# Reshaping a minibinder for a bacterial HEPN domain-containing protein

The starting design was a 93-residue minibinder that laid its β-strands against helices and a loop of the target, a bacterial HEPN domain-containing protein. All structures and effects on binding described here came from computational prediction, not from measurement.

Target sequence: MSSPARSGKAGCCMSDLKCARLMLRSAEQDMRSLQILAAEGPEEGFGFHVQQAMEKAFKAWLALLGELYPLTHDLKTLLDRLAECGADVEPWREAERYTPYAVQFRYTGVDPETEAIDRVAAAEAVRTLLAKVAQQLVVAEGGAERG

Starting binder sequence: MIEEVKKILKKLGLTNLEEYEYEDPLGNPVLRLDKDDSLIIAYIMDGLYGVEYFYDDANLFIEFDVKNLEEFEKELKKLKERVKDLGVFEDVQ

Folding the sequences together gives this model.
């Protein structure tokens, strides 16, 4: 499926490798930030970087599928879109809990009754997701002889 | 309107680039600008005017959205200054 804006003149149905690479590299920066914050950092800062890493990884995943990503910080919306595109999203549905940590939704994000983040589990989930998406990007970039 | 966003982007030097106009899956107007190692996504979402800026070599991501075009231009000028050494904005000074 091609993006009409992205292909402009060619009927390209292929992955948007530039978008996926840039989005994923940004997500890796968020991973480094959350790792620094994991032991003693503020929960809002840690949660923010988990949310950002997840959001960017899901957007990169959509780009690798040749899909336009929705302009949103809502992780459920991104996961639903990925599922509509045939991706197996069930391992990632728990990530939806991190949506409230997005800066743009801050007013609704810090409920005093929100459960504390299991930081080891969250960091592992981000690491696993980034590794999955990075592998797909490597395959997409490395296989084509077309130039 | 996305045309007004486009005019501001070009006024500040986002020219000589590949430009794609579309709607995202939620129906938001989007303008994608590709230039070398930069990707710029400009958009209108829920009455807000916004930008996502990526630069590969510096591993840089900057995002803002604002309530009106005056503030949009103001934020875009801040972005232009912050990334002035990266060559994405053409010299219009």
């Amino acid at each position: 499926m091609s993006s009409p804006a992205r292909s402009g003149k060619a009927g390209c149905c292929m992955s948007d490798l530039k978008c996926a690479r840039l989005m994923l590299r940004s997500a890796e920066q968020d991973m480094r930030s959350l790792q620094i914050l994991a032991a003693e950092g503020p929960e809002e800062g840690f949660g923010f970087h988990v949310q950002q890493a997840m959001e960017k990884a899901f957007k990169a995943w959509l780009a690798l599928l040749g899909e336009l990503y929705p302009l949103t910080h809502d992780l459920k919306t991104l996961l639903d879109r990925l599922a509509e595109c045939g991706a197996d999203v069930e391992p990632w549905r728990e990530a939806e809990r991190y949506t409230p940590y997005a800066v743009q939704f801050r007013y609704t994000g810090v409920d005093p009754e929100t459960e504390a983040i299991d930081r080891v589990a969250a960091a592992e989930a981000v690491r696993t997701l980034l590794a999955k998406v990075a592998q797909q990007l490597v395959v997409a970039e490395g296989g084509a002889e077309r130039g | 309107m996305i045309e007004e966003v486009k005019k501001i982007l070009k006024k500040l030097g986002l020219t000589n680039l590949e430009e794609y106009e579309y709607e995202d899956p939620l129906g938001n107007p989007v303008l994608r600008l590709d230039k070398d190692d930069s990707l710029i996504i400009a958009y209108i979402m829920d009455g807000l005017y916004g930008v996502e800026y990526f630069y590969d070599d510096a591993n840089l991501f900057i995002e803002f959205d604002v309530k009106n075009l005056e503030e949009f231009e103001k934020e875009l000028k801040k972005l232009k200054e912050r990334v002035k050494d990266l060559g994405v904005f053409e010299d219009v000074q």

The binder's Y22, D24, P25, L26, V30, Y43 and M45 gathered around the target's L68–L71 segment, where binder D24 hydrogen-bonded to the backbone of target L71. The binder's L39, F54, D56, N59 and F61 covered a helical surface running from target C19 to Q29. Salt bridges linked binder R32 to target D16, binder E52 to target K59, and binder D56 to target R21 and R25.

Each variant was made from, and compared with, the best design so far, called the reference. Mutations always refer to the binder, and target residues are marked as such.

## 1. L39P/F61Y

The L39P/F61Y variant was a poorer predicted binder than the starting design. In strand 3, L39 had rested against target C19 and L22, whereas proline only grazed target K9. In strand 5, tyrosine at 61 kept target S26 but exchanged target K56 for L22 and M23. The pose shifted, and D24 lost its hydrogen bond to target L71. Proline lacks a backbone NH and may have disturbed the strand, although the two mutations were not separated.

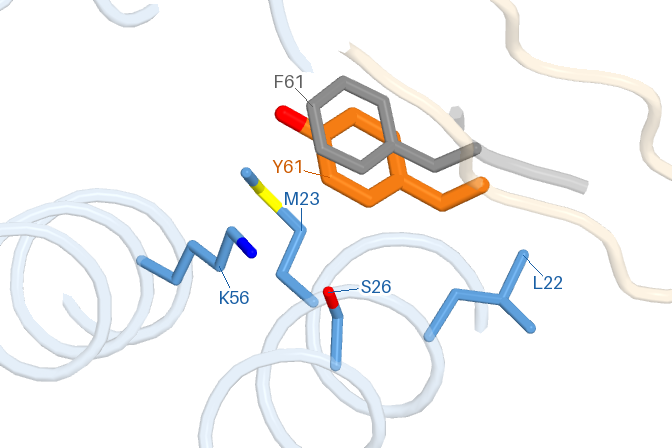
F61Y near target L22, M23, S26 and K56, with the old binder laid onto the new pose, the old side chain gray, the new one orange and target residues blue. Only one of the repeated predictions is pictured each time, with dashes for its possible hydrogen bonds; the discussion ignores those that don't recur across predictions.

## 2. Y20F/N59K

Predicted affinity was lower for Y20F/N59K. Y20 in strand 1 had touched target R6, and N59 in strand 5 had touched target R25 and Q29, but neither replacement held a steady contact. D56 also lost its salt bridge to target R21, though D57 gained one to target R25. A lysine may have been unwelcome beside these arginines.

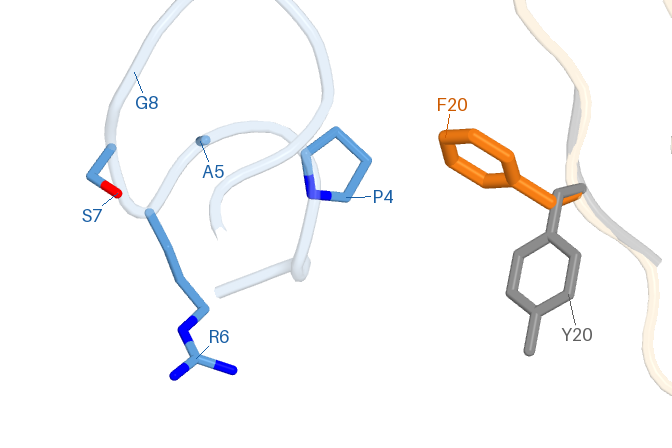
Y20F with target residues P4 through G8.

## 3. D24F/R32Y

The calculation strongly disfavored D24F/R32Y. No reliable binding arrangement emerged, so the new contacts could not be read. Phenylalanine could not reproduce the side-chain hydrogen bond from D24 in strand 1 to the target L71 backbone, and tyrosine could not replace the salt bridge from R32 in strand 2 to target D16. Either loss, or the added bulk, might have contributed.

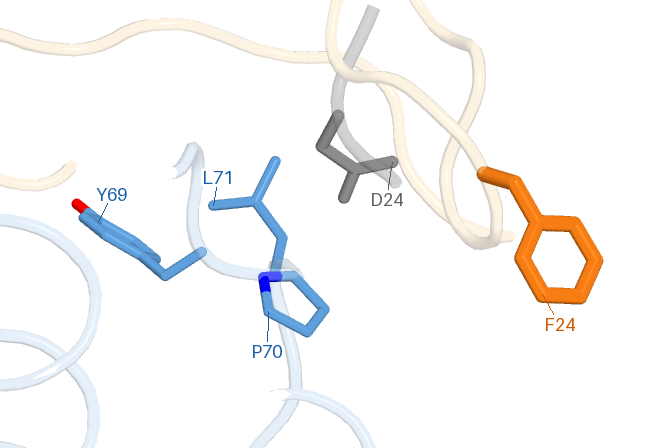
D24F near target Y69, P70 and L71, with the variant laid onto the earlier design's pose.

## 4. R32E/L39V

R32E/L39V was a better predicted binder and became the reference. Position 32 gave up its salt bridge to target D16, instead touching target G11 and hydrogen-bonding to the backbone of target C12. The smaller, β-branched valine, well suited to a strand, met target C13 in place of C19 and L22.

The pose shifted, bringing Y22 and I41 against target M14, while Y22 left target L68 and D36 lost a hydrogen bond to target K18. The new nonpolar contacts plausibly outweighed the losses, but the credit belonged to the pair.

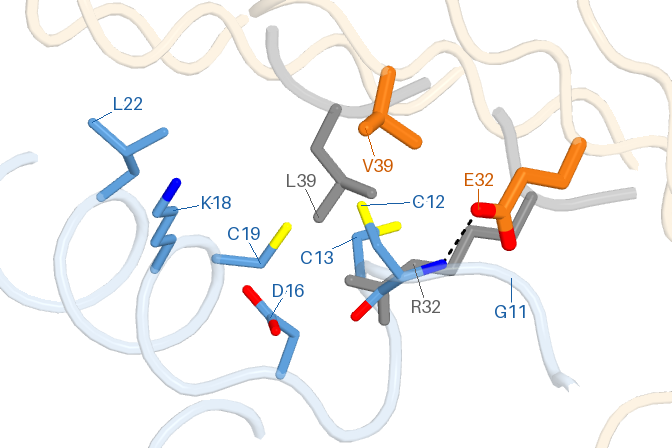
R32E and L39V with target G11, C12, C13, D16, K18, C19 and L22.

## 5. E52Q/Y55D

Predicted affinity was higher with E52Q/Y55D, which was carried forward with R32E/L39V as the new reference. In strand 4, glutamine at 52 retained the contact and hydrogen bond with target Y69 but surrendered the salt bridge to target K59. Position 55 only brushed target L22, before and after. Nearby, D56 gained contact with target K18, and the N59 backbone bonded to target R25.

A neutral amide is cheaper to bury than a carboxylate, and aspartate at 55 might have suited the basic target helix. The contacts did not establish either explanation.

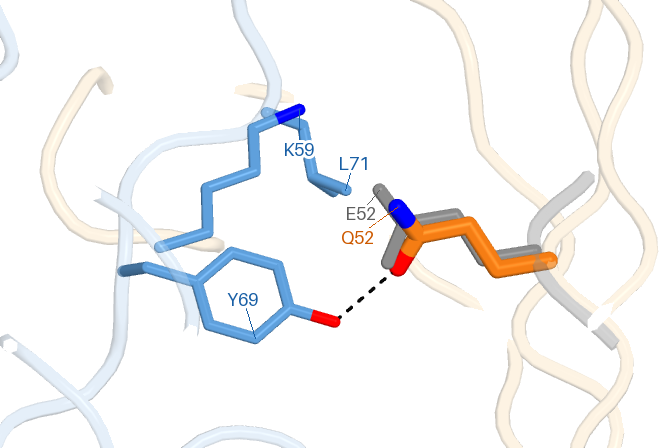
E52Q with target K59, Y69 and L71.

## 6. E21T/Q52L

By the score, E21T/Q52L was inferior to the reference. Position 21 in strand 1 had no steady target contact with either residue. Leucine at 52 could not form glutamine's hydrogen bond to target Y69 and only skimmed target Y69 and L71. That missing polar interaction was the likelier cause.

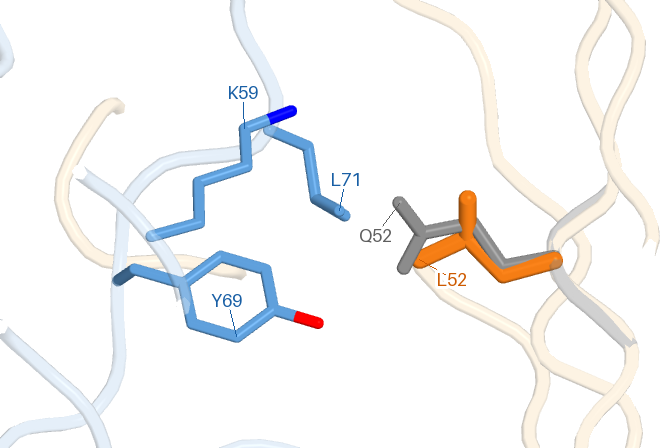
Q52L with target K59, Y69 and L71.

## 7. D37L/V39A

D37L/V39A left predicted affinity essentially unchanged, and the reference was kept. Loop position 37 remained at the fringe of target K18, and alanine at 39 still reached target C13. The N59 backbone bond to target R25 disappeared without evident cost. A small nonpolar side chain appeared sufficient at 39.

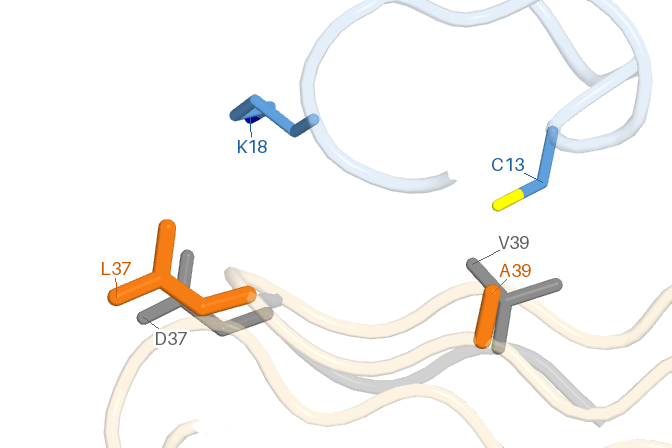
V39A and D37L with target C13 and K18.

## 8. V39A/Q52F

V39A/Q52F was a much poorer predicted binder. Alanine now made only marginal contact with target C13. Phenylalanine at 52 leaned on target L71, abandoning the contact and hydrogen bond with target Y69, and a new salt bridge from E63 to target K56 did not compensate. Because V39A had been tolerated in variant 7, suspicion fell mainly on Q52F, the second nonpolar residue to lose this hydrogen bond.

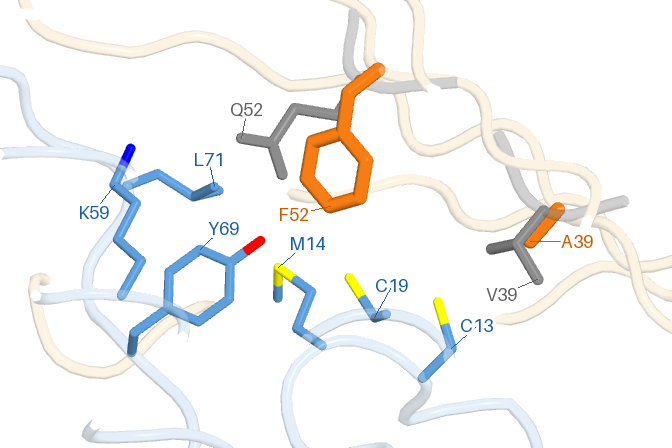
Q52F and V39A with target C13, M14, C19, K59, Y69 and L71.

## 9. D24M/D65E

Predicted affinity was far lower for D24M/D65E. Methionine at 24 spread across target L68, P70 and R81 and bonded to target L71 only backbone to backbone. Its neighbor P25 lost target L68, Y69 and R81. In strand 5, glutamate at 65 kept aspartate's hydrogen bond to target H73 and added a salt bridge to target R106.

Both new residues had more partners than the old ones, yet methionine seemed to have crowded P25 off the target loop. As in variant 3, a large nonpolar residue at 24 accompanied a large loss.

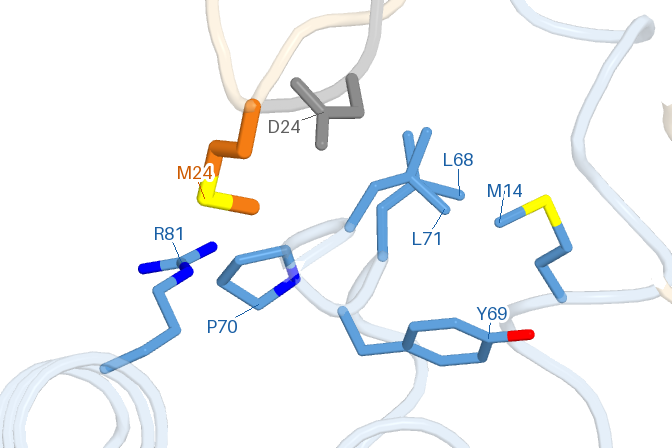
D24M with target M14, L68, Y69, P70, L71 and R81.

## 10. D55Y/N59R

The calculation disfavored D55Y/N59R. The restored tyrosine at 55 remained at the edge of target L22. Arginine at 59 still touched target R25 but lost the backbone hydrogen bond and brought two positive charges together. The salt bridge from D56 to target R21 vanished too. Repulsion would fit the earlier N59K result, although the reversal at 55 might also have mattered.

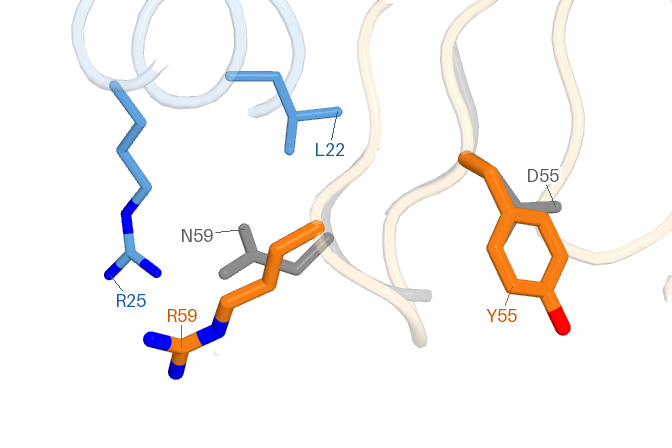
N59R and D55Y with target L22 and R25.

## 11. P25R/F61L

P25R/F61L was far inferior by the score, and the prediction settled on no dependable complex. The loop residue P25 had nestled among target L68, Y69, P70 and R81, while F61 had covered target L22, M23, S26 and K56. Arginine would bring flexibility and a positive charge near target R81, and leucine would offer less surface than the ring. With both patches altered, neither could be singled out.

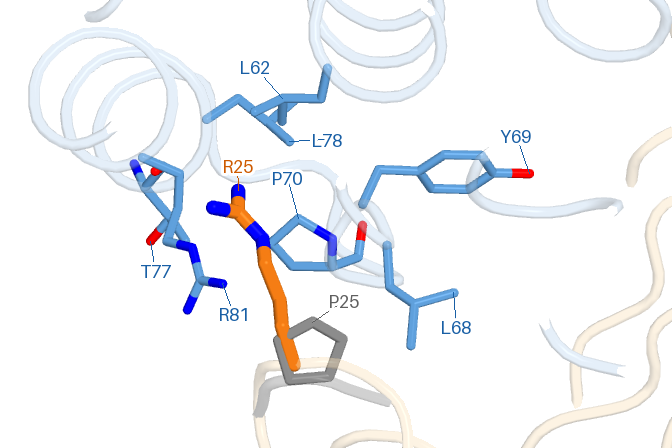
P25R near target L62, L68, Y69, P70, T77, L78 and R81, with the variant laid onto the earlier design's pose.

## 12. L48F/D56N

The calculation rated L48F/D56N about level with the reference, which stayed in place. Phenylalanine at 48 in strand 4 reached target Q104 and Y107, where leucine had made no steady contact. Asparagine at loop position 56 kept target K18 but lost the salt bridge to target R21. Either the gain offset the loss or neither mattered much.

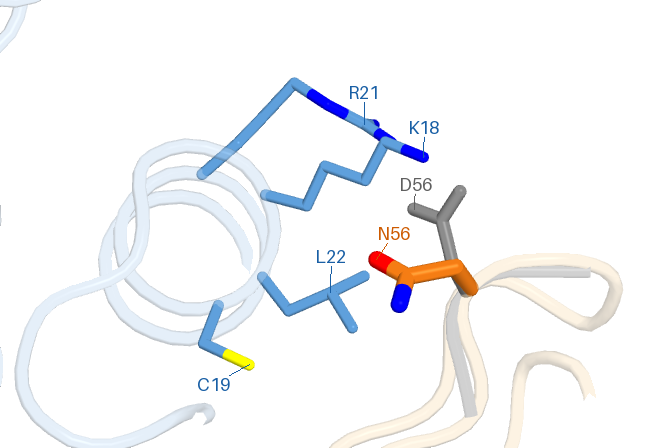
D56N with target K18, C19, R21 and L22.

## 13. E32W/L60S

E32W/L60S had lower predicted affinity. In the reference, E32 only lightly touched target G11 and C13, and tryptophan found no steady partner. Position 60 in strand 5 stayed marginal to target L22. The clearer losses were indirect: Y22 left target M14, and V39 and F54 left target C13. The bulky ring may have displaced this target segment, or serine may have weakened the binder's sheet.

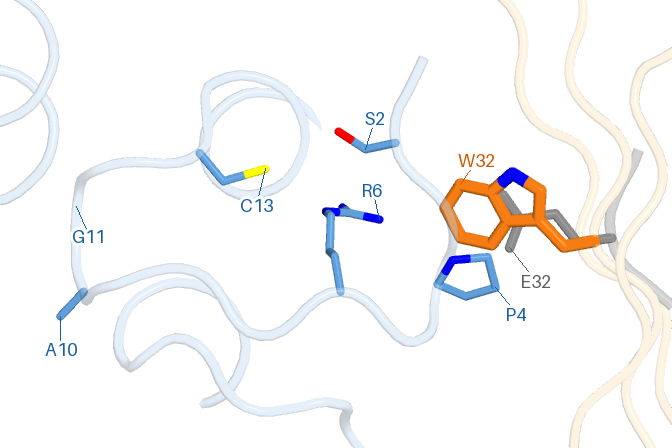
E32W with target S2, P4, R6, A10, G11 and C13.

## 14. E21Y/E63D

Predicted affinity hardly moved with E21Y/E63D, and the variant was not adopted. Position 21 again made no steady target contact. Shortening the acid at 63 in strand 5 left a negative charge near target E55, so any repulsion presumably persisted.

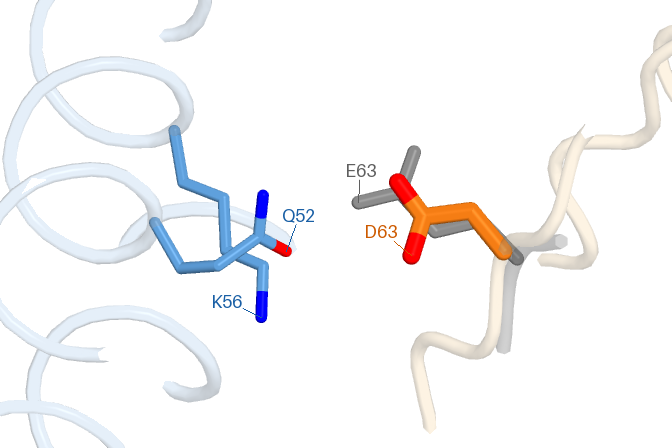
E63D with target Q52 and K56.

## 15. F54L/E63G

F54L/E63G was strongly disfavored by the calculation. In strand 4, F54 had spanned target C13, C19, L22 and M23, and leucine reached all but M23. Glycine at 63 removed the like-charge pairing with target E55 but made no steady contact. Its flexibility may have destabilized strand 5, adding to the cost of less complete nonpolar coverage at 54.

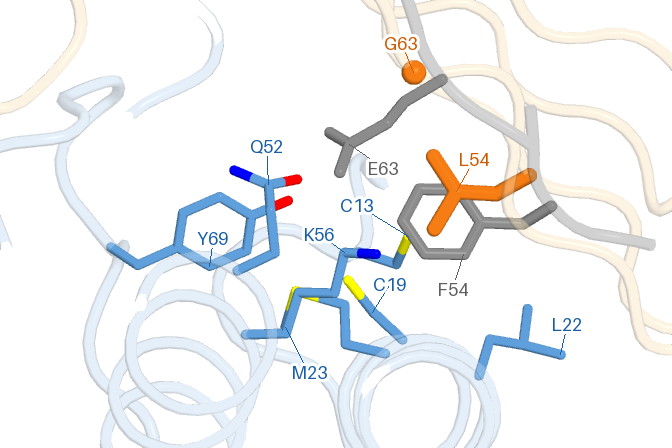
F54L and E63G with target C13, C19, L22, M23, Q52, K56 and Y69.

## 16. E32I/F54L

The E32I/F54L variant was a poorer predicted binder. Isoleucine lost glutamate's faint contacts with target G11 and C13, and leucine at 54 again fell short of target M23. New contacts, including V30 with target L71, did not make up the difference. The repeated pattern suggested that this hydrophobic patch preferred the larger aromatic ring.

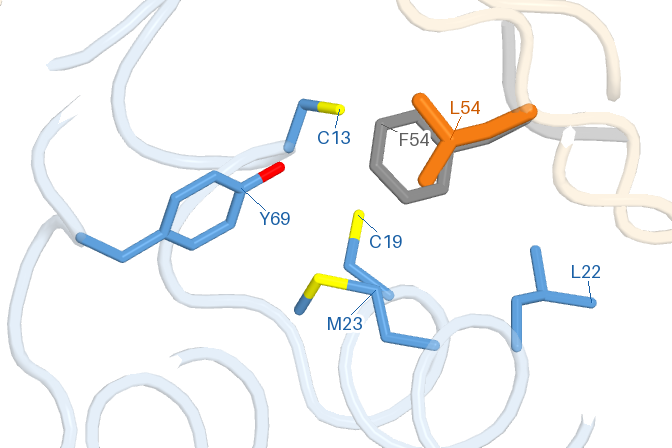
F54L with target C13, C19, L22, M23 and Y69.

## 17. E32I/M45S

By the score, E32I/M45S was comparable to the reference and did not replace it. Isoleucine at 32 now touched target C12. In strand 3, M45 had skirted target L71, T72 and H73, whereas serine hydrogen-bonded to the target L71 backbone. N28 lost its own bond to that backbone, so one bond was in effect traded for another. The tolerance of E32I here pointed toward F54L as the main liability in variant 16.

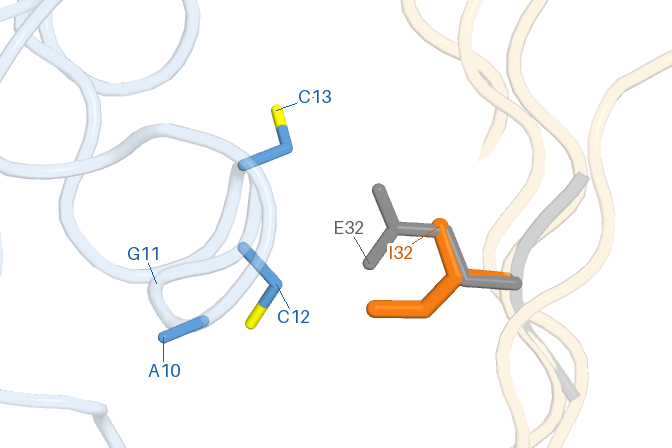
E32I with target A10, G11, C12 and C13.

## The resulting design

The best design was variant 5, carrying R32E/L39V/E52Q/Y55D. It was a far better predicted binder than the starting design, and its interface was modelled with confidence.

Final binder sequence: MIEEVKKILKKLGLTNLEEYEYEDPLGNPVLELDKDDSVIIAYIMDGLYGVQYFDDDANLFIEFDVKNLEEFEKELKKLKERVKDLGVFEDVQ

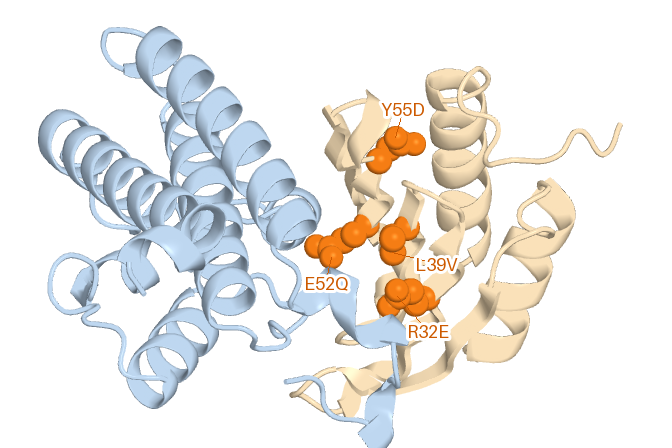
The final complex, with the target pale blue, the binder pale orange and side chains that differ from the start as orange spheres.

## What the predictions favored against this target

At the target's L68–H73 loop, the predictions favored compact side chains and hydrogen bonds: D24 bonding to the target L71 backbone, P25 fitting alongside, and Q52 bonding to target Y69. Binder L26, N28, Y43 and D65 completed that patch. On the helical surface they favored aromatic F54 and F61 over target L22 and M23, a small nonpolar residue at 39 against target C13, and Y22 and I41 against target M14. Neutral N59 and either aspartate or asparagine at 56 suited the basic stretch around target K18, R21 and R25. Position 32 accepted glutamate or isoleucine.

Disfavored variants carried large nonpolar residues at 24 or 52, leucine at 54 or 61, positive charge at 25 or 59, aromatic rings at 32, or proline or glycine within a strand. Because every mutation came with a partner, these cautions were inferences, best supported where the pattern recurred, at positions 24, 52, 54 and 59.